# Mutating a minibinder against a Euryhalocaulis phosphatase

Target, a TIGR01244 family phosphatase from Euryhalocaulis (possibly a single domain of it): MSDFRRLSDSFSASPQLAKADFQAARDQGFAMIINNRPDNEEPGQMSSAEARAETEAAGLAYESIPMEPGQVTPEMVAKMGACVENAGGPVLAYCRSGTRSTMLWALSQAGSGKMNAEQLSGAAQSAGYDLSPLKPQLEAMSAQAKS

Starting design, a 68-residue minibinder: SEEELAKFSLMFFLFAVWLEEDIPGKPLKDLSREEVREYMAEYPEEMGLPELFEPLVEYYERWLEEQQ

Backbone model:
């Protein structure tokens, strides 16, 4: 049973995808899957190579932007934003719980000036992700994008 | 300052992600205040940045007050 959590018209986050979820993403109209999970976080985890194969077999674009828990880089955020901008349709991103995917998306959107911290926090909350501890960072990035 | 607040909020959220992903099923809301503080002592050492402990505690306490 898929657990795709909509954050905007263009982006959804999910916990770890199972094999059946790749076709489900195609059937729901996604254009791209982004894997935010480093390989080998737990036994039996579908590798990035396997996820790419499943994604491409479903006819979707694939990108890997692995984020180790507790470590983020500007390059990850920039790549997430570029993927969302250029996918040509809705993007589905996943990690273990969906939290890392949601964080990277929120940072990318605040940095581009497309959404402010309240909009991002509200969207995340509606999808079941609490970004309230991150609000000051989102506010700072949003403010810089407007200047 | 607002810049310092933004940086501490980012570090605290990264701690929360680390906590949840390193202890599956243990999001911040499911831990006692004392348990969270114990993990905040571990996280800076694991990152090799023991000086992060005091700022993390300070931001956590501030964030808790804002949740009332």
């Amino acid at each position: 049973m898929s657990d795709f959590r909509r954050l905007s018209d263009s982006f959804s986050a999910s916990p770890q995808l199972a094999k059946a979820d790749f076709q489900a993403a195609r059937d729901q109209g996604f254009a791209m899957i982004i894997n935010n999970r480093p390989d080998n976080e737990e036994p039996g985890q579908m590798s990035s190579a396997e996820a790419r194969a499943e994604t491409e077999a479903a006819g979707l674009a694939y990108e890997s932007i692995p984020m180790e828990p507790g470590q983020v880089t500007p390059e990850m955020v920039a790549k997430m934003g570029a993927c969302v901008e250029n996918a040509g349709g809705p993007v589905l991103a996943y990690c273990r719980s969906g939290t890392r995917s949601t964080m990277l998306w929120a940072l990318s959107q605040a940095g581009s000036g497309k959404m402010n911290a309240e909009q991002l926090s509200g969207a995340a909350q509606s999808a079941g992700y609490d970004l309230s501890p991150l609000k000051p960072q989102l506010e700072a990035m949003s403010a810089q994008a407007k200047s | 300052s607002e810049e310092e607040l933004a940086k501490f909020s980012l570090m605290f959220f990264l701690f929360a992600v680390w906590l949840e992903e390193d202890i599956p099923g243990k999001p911040l809301k499911d831990l006692s205040r004392e348990e969270v503080r114990e993990y905040m002592a571990e996280y800076p050492e694991e990152m090799g940045l023991p000086e992060l402990f005091e700022p993390l505690v300070e931001y956590y306490e501030r964030w808790l007050e804002e949740q009332q």

The target site combines helical residues, including Thr99, Arg100, Met103, Pro133, Leu134, Pro136 and Gln137, with loop residues such as Glu41, Pro69 to Val72, Arg96 and Ser97. The binder lays helix 1 across this surface, with further contacts from its own Tyr43 and Met47 in helix 2 and Tyr59 and Trp63 in helix 3.

All structures and effects here are computed, and none rests on a binding measurement. Each mutant is made from the best design so far, called the incumbent, and compared with it. Mutated residues always belong to the binder.

## Val17 to Tyr

Val17, in helix 1, packs against target Pro69 and Arg100. Mutation to Tyr greatly weakens predicted affinity, and the starting design remains the incumbent.

Tyr17 keeps both contacts, reaches target Thr99 and hydrogen bonds to Arg100. However, binder Glu20 and Glu21 lose contacts with target Arg96, and Glu21 loses its salt bridge to Arg100. The large ring probably disrupts more than it adds.

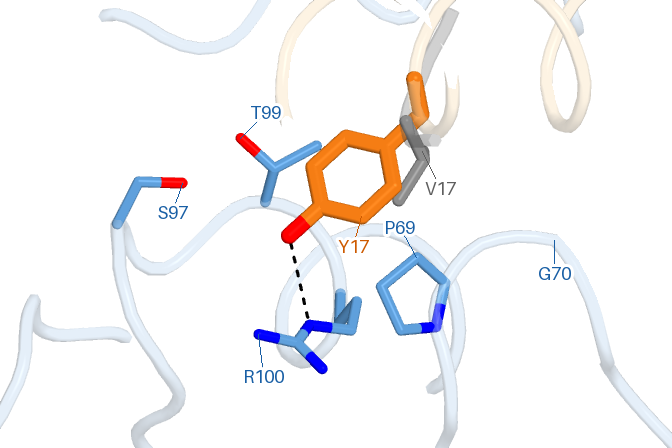
Val17 to Tyr near target Pro69, Thr99 and Arg100, with the old side chain gray, the new one orange and target residues blue. In every panel, a dashed line is a polar contact in that particular model; a bond that most other predictions lack is treated as absent in the text.

## Glu20 to Phe

The backbone of Glu20, in helix 1, hydrogen bonds to target Arg96. With Phe here, predicted binding is far worse, and the mutant is set aside.

No reliable bound structure emerges. A bulky hydrophobic ring may be a poor match for the polar surface around target Arg96 and Ser97.

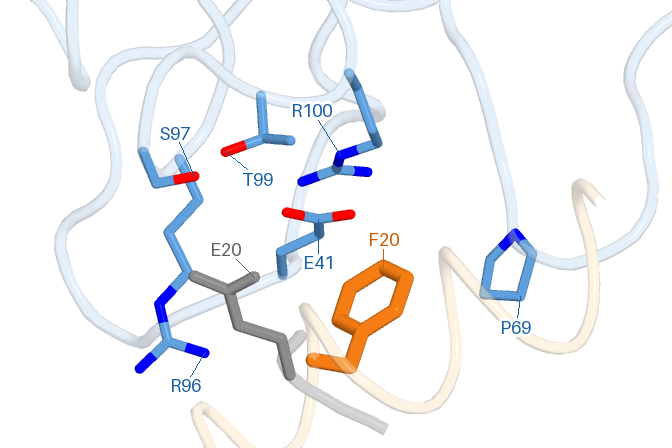
Glu20 to Phe, with target Arg96, Ser97, Thr99 and Arg100.

## Ala6 to Met

Ala6, in helix 1, only grazes target Pro136, Gln137 and Ala140. Mutation to Met destabilizes the modelled complex and is not kept.

Met6 packs against target Ala140, and the contacts do not explain the decline.

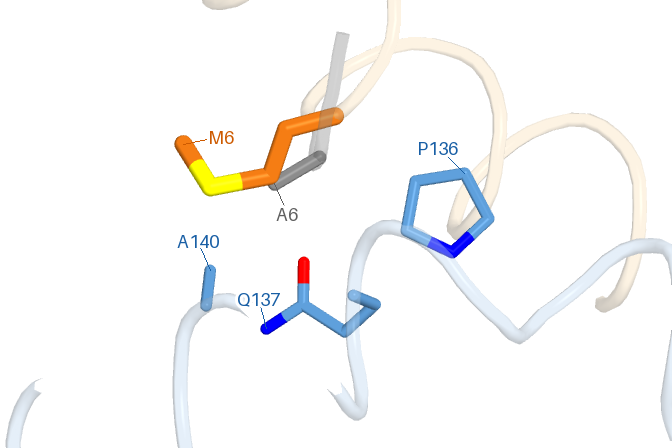
Ala6 to Met, with target Pro136, Gln137 and Ala140.

## Phe13 to Val

Phe13, midway along helix 1, packs against target Thr99, Met103, Leu131, Pro133 and Leu134. Mutation to Val is a predicted loss for binding, so Phe stays.

Val13 no longer reaches Thr99 or Leu131. Binder Pro24 gains contact with target Arg96, but binder Tyr59 loses its packing on Pro136 and Trp63 its hydrogen bond to Ser132. Val probably underfills this largely hydrophobic patch and lets the binder shift.

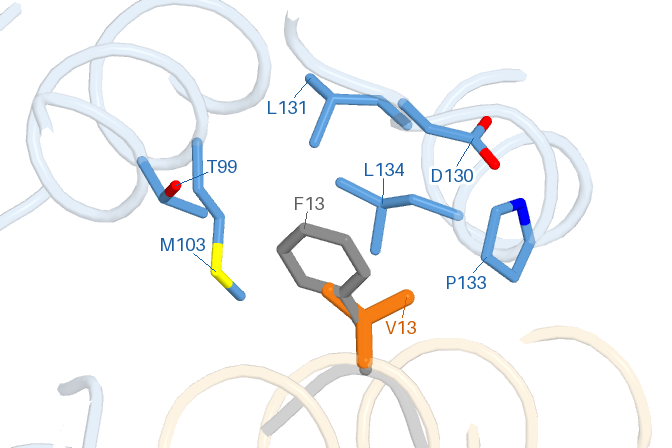
Phe13 to Val, with target Thr99, Met103, Leu131, Pro133 and Leu134.

## Phe8 to Tyr and Glu21 to Val

Both positions lie in helix 1. Phe8 has no stable target contact. Glu21 packs on target Pro69, forms salt bridges with Arg96 and Arg100 and hydrogen bonds to Ser97, while sitting near the like-charged Glu41. As a result of the pair, predicted affinity is gained, and this mutant becomes the incumbent.

Tyr8 also stays off the target, and Val21 retains only the Pro69 contact. Binder Leu10 gains packing on target Val72, while binder Tyr43 loses its hydrogen bond to Gly70. Removing the repulsion with Glu41 may outweigh the lost salt bridges, although neither mutation is tested alone.

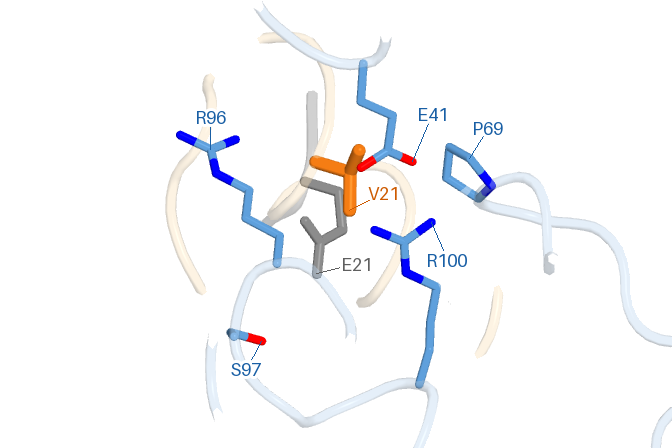
Glu21 to Val, with target Glu41, Pro69, Arg96, Ser97 and Arg100.

## Ser9 to Phe and Leu10 to Val

In helix 1, Ser9 packs on target Pro136 and hydrogen bonds to the Gln137 backbone, while Leu10 packs on Val72, Leu134 and Gln137. Carrying Phe9 and Val10, the binder is severely impaired in predicted binding, and the incumbent stands.

The model finds no dependable placement. Phe cannot make the serine's side-chain hydrogen bond, and Val has less reach than Leu, so either could be responsible.

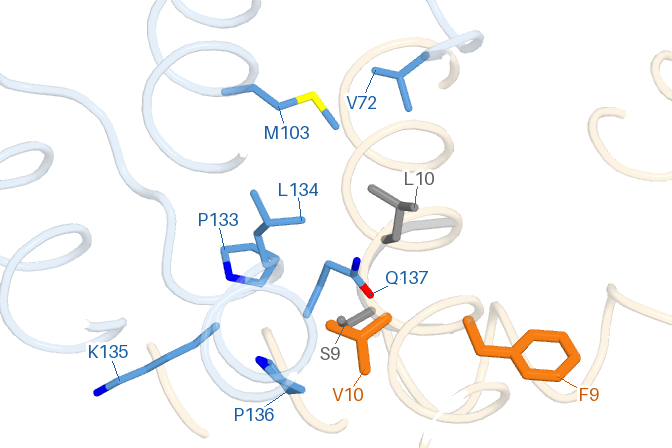
Ser9 to Phe and Leu10 to Val, laid onto the earlier design's pose, with target Val72, Leu134, Pro136 and Gln137.

## Ser9 to Arg

Here Ser9, which lies against target Pro136 and Gln137, changes alone. Arg sharply weakens predicted affinity and is discarded.

The binding mode becomes uncertain. A serine close enough to bond to the target backbone probably leaves little room for a long, charged replacement.

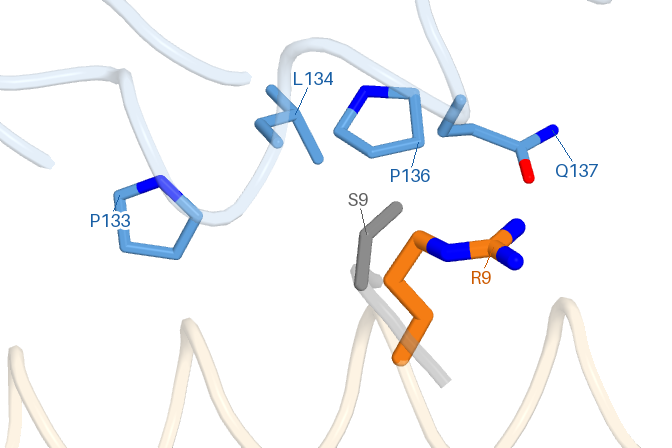
Ser9 to Arg, with target Pro133, Leu134, Pro136 and Gln137.

## Ser9 to Glu, Glu20 to Asp and Tyr59 to Phe

Ser9 bonds to the target Gln137 backbone, and Glu20 now bonds to both Arg96 and Thr99. Tyr59, in helix 3, packs on target Pro136 and hydrogen bonds to the Pro133 backbone. Under these mutations, predicted binding is much worse, and none is kept.

No credible complex is obtained. Glu9 and Phe59 each remove a hydroxyl suited to bonding with the target backbone, a plausible cause, but the individual effects cannot be separated.

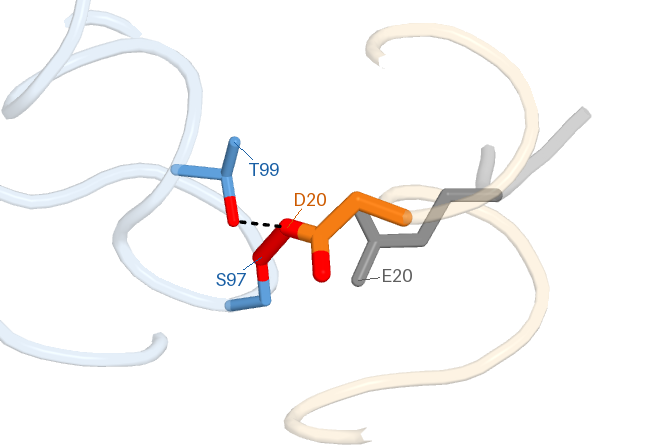
Glu20 to Asp, with target Ser97 and Thr99.

## Ala6 to Arg and Phe13 to Val

Ala6 lies at the edge of target Pro136, Gln137 and Ala140, and Phe13 covers the patch around Met103. Together, the mutations strongly destabilize the modelled complex and are dropped.

The binder has no well-defined position. Val13 was already unfavorable in the starting design, and Arg6 may compound the problem.

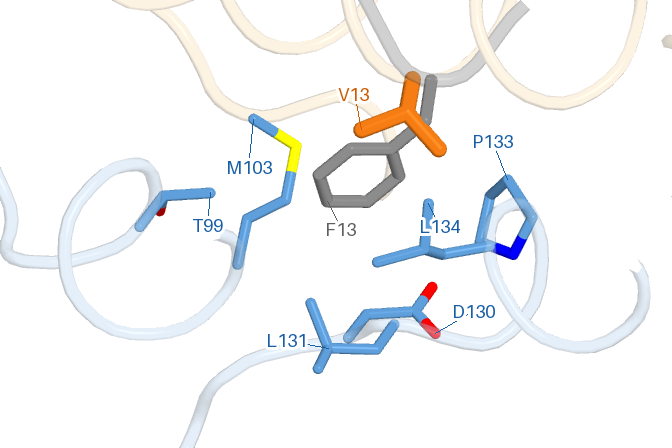
Phe13 to Val, with target Thr99, Met103, Leu131, Pro133 and Leu134.

## Leu14 to Gln and Glu51 to Lys

Leu14, in helix 1, packs on target Gly70, Val72 and Met103. Glu51, in helix 3, makes no lasting target contact. The pair is a predicted loss for binding and is not adopted.

Gln14 hydrogen bonds to the backbone of target Gln71 and Val72 but loses Met103, and Lys51 stays off the target. Binder Trp18 and Val21 gain packing on target Pro69 and Arg100, respectively. The new bonds may not repay the cost of burying a polar amide, though the charge reversal at position 51 could also matter.

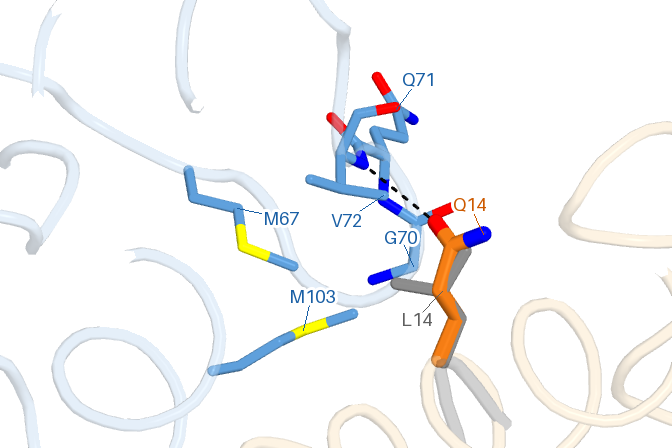
Leu14 to Gln, with target Gly70, Gln71, Val72 and Met103.

## Ala6 to Ile and Ser9 to Arg

Ala6 and Ser9, a helical turn apart, both face target Pro136 and Gln137. With Ile6 and Arg9, much predicted affinity is lost, and the incumbent is retained.

No trustworthy pose results. Arg9 alone has the same effect, so Ile6 provides no evident rescue.

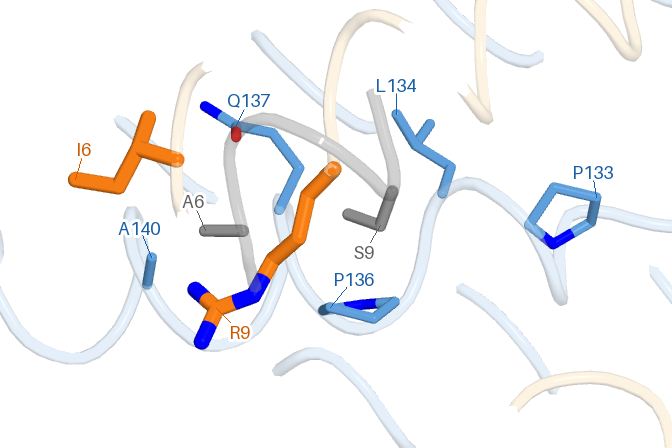
Ala6 to Ile and Ser9 to Arg, with target Pro136, Gln137 and Ala140.

## Leu28 to Phe

Leu28, in the loop after helix 1, brushes target Pro133. Carrying Phe here, the binder is impaired in predicted binding, so Leu stays.

Phe28 has no stable target contact. So marginal an interface change explains little, and the ring may instead disturb the binder's own packing.

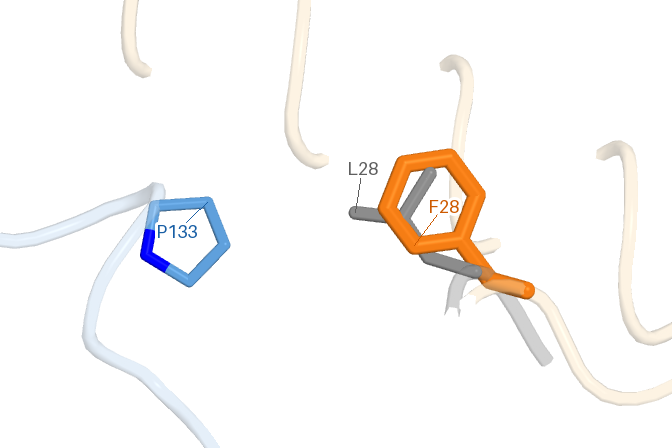
Leu28 to Phe, with target Pro133.

## Leu28 to Glu

The same leucine, at the fringe of target Pro133, now becomes acidic. This greatly weakens predicted affinity, and the incumbent holds.

The complex cannot be modelled with confidence. Taken with the Phe result, this suggests that both the size and the hydrophobicity of Leu28 help organize the loop.

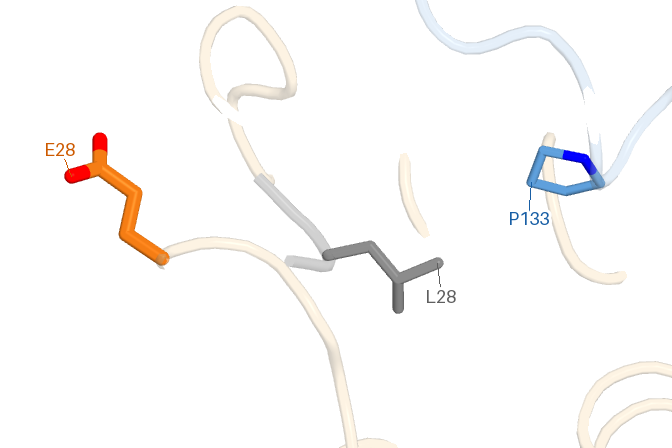
Leu28 to Glu, laid onto the earlier design's pose, with target Pro133.

## Pro44 to Val

Pro44, in helix 2, has no persistent target contact. With Val here, predicted binding is better, and this mutant becomes the incumbent.

Val44 also stays off the target. Binder Ala6, Ser9 and Leu14 gain packing on target Gln137, Leu134 and Gln71, respectively, while binder Glu20 loses its bond to Thr99. Replacing proline restores a backbone NH and may relax helix 2, indirectly seating helix 1 better.

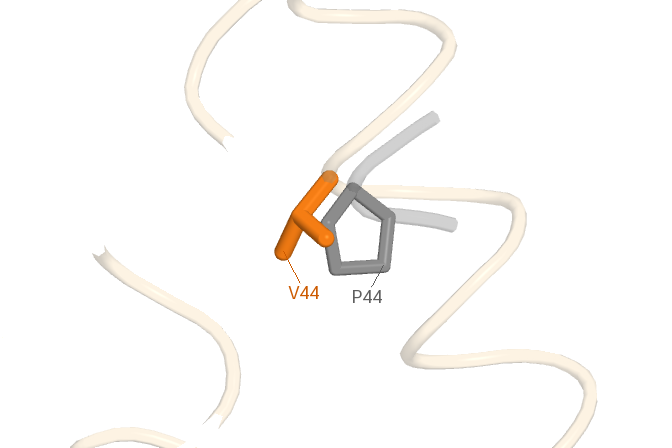
Pro44 to Val, with no target residue close enough to be drawn.

## Val17 to Thr, Asp22 to Tyr and Glu65 to Ala

In helix 1, Val17 packs on target Pro69 and Arg100, and Asp22 on Pro69. Glu65, in helix 3, has no steady contact. The combination stabilizes the modelled complex, and all three mutations pass into the new incumbent.

Thr17 keeps the Arg100 contact and hydrogen bonds to the target Gly70 backbone, while Tyr22 and Ala65 do not engage the target. Binder Glu20 gains a bond to target Ser97 and binder Tyr43 packs on Gly70, but Leu10 loses Val72. Unlike Tyr, Thr adds a hydroxyl at about valine's size, which may help, although no mutant isolates its contribution.

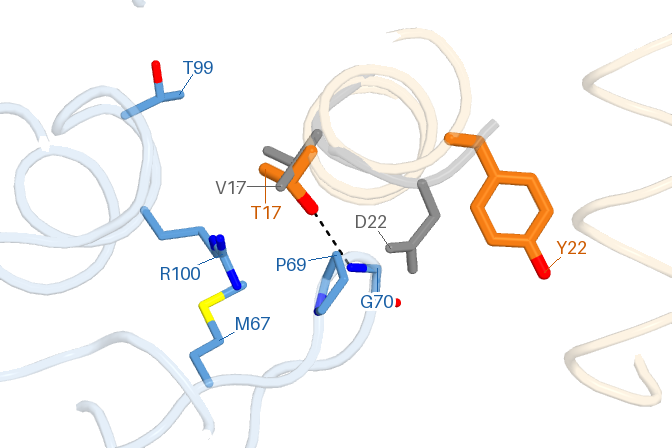
Val17 to Thr and Asp22 to Tyr, with target Pro69, Gly70 and Arg100.

## Ala6 to Gln and Glu20 to Asp

Ala6 now packs on target Gln137, and Glu20 hydrogen bonds to Ser97. The pair is roughly binding-neutral in the prediction and is not carried forward.

Gln6 contacts target Ala140 instead, Asp20 preserves the Ser97 bond, and binder Ser9 loses its packing on Leu134. The apparent tolerance of Asp20 points to Glu9 or Phe59 as the likelier problem in the earlier mutant that combined them.

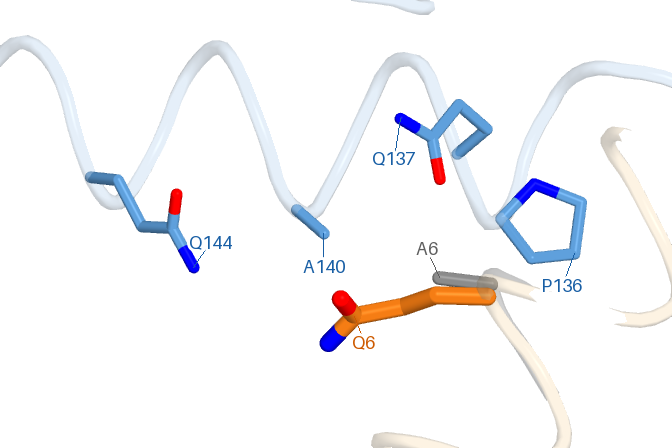
Ala6 to Gln, with target Pro136, Gln137 and Ala140.

## Leu52 to Gln and Leu64 to Phe

Both leucines lie in helix 3 without stable target contacts. Predicted affinity is neither appreciably gained nor lost, and the incumbent stays.

The new side chains also remain off the interface. Binder Leu10 gains packing on target Val72 and Leu134, with no evident net benefit.

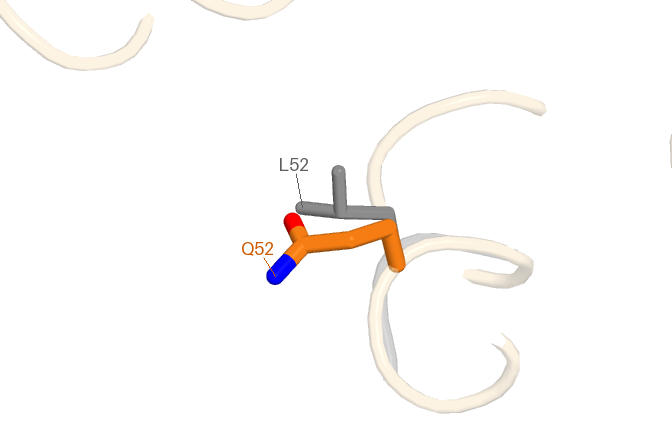
Leu52 to Gln, with no target residue close enough to be drawn.

## The final design and what the target favors

The best design carries Phe8 to Tyr, Val17 to Thr, Glu21 to Val, Asp22 to Tyr, Pro44 to Val and Glu65 to Ala. Its interface is modelled with confidence, and it is predicted to bind far better than the starting design.

Final sequence: SEEELAKYSLMFFLFATWLEVYIPGKPLKDLSREEVREYMAEYVEEMGLPELFEPLVEYYERWLAEQQ

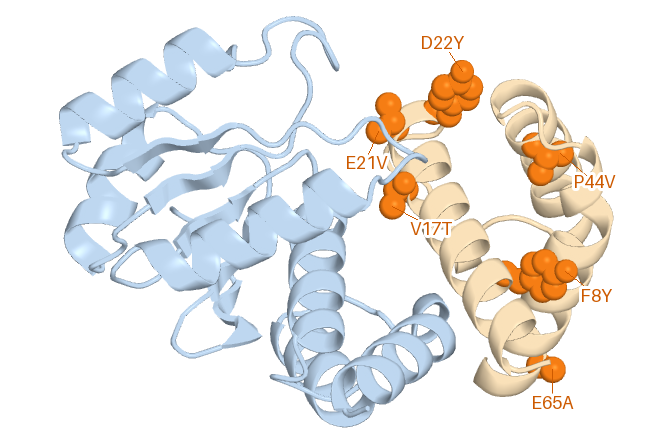
The whole final complex, with the target pale blue, the binder pale orange and side chains that differ from the start as orange spheres.

The predictions favor a hydrophobic center on binder helix 1: a large ring at position 13 over target Met103, Leu131, Pro133 and Leu134, and Leu14 against Val72 and Met103. Small hydroxyl-bearing residues flank it, with Ser9 bonding to the target Gln137 backbone and Thr17 to that of Gly70. Position 20 suits an acidic residue that bonds to target Ser97, and the best design has an uncharged Val21 beside target Glu41 and Pro69. Binder Tyr43, Tyr59 and Trp63 add hydrogen bonds to target Gly70, Pro133 and Ser132, respectively, although none is tested alone. At or beyond the edge of the interface, the models favor Leu at position 28 and Val over Pro at 44.

The predictions disfavor enlarging Ser9, placing aromatic rings at positions 17 or 20, shrinking Phe13 and, less certainly, making position 14 polar. No larger residue tried at position 6 shows an advantage over Ala. Extra contacts alone are a poor guide, since several mutants gain them without any gain in predicted binding.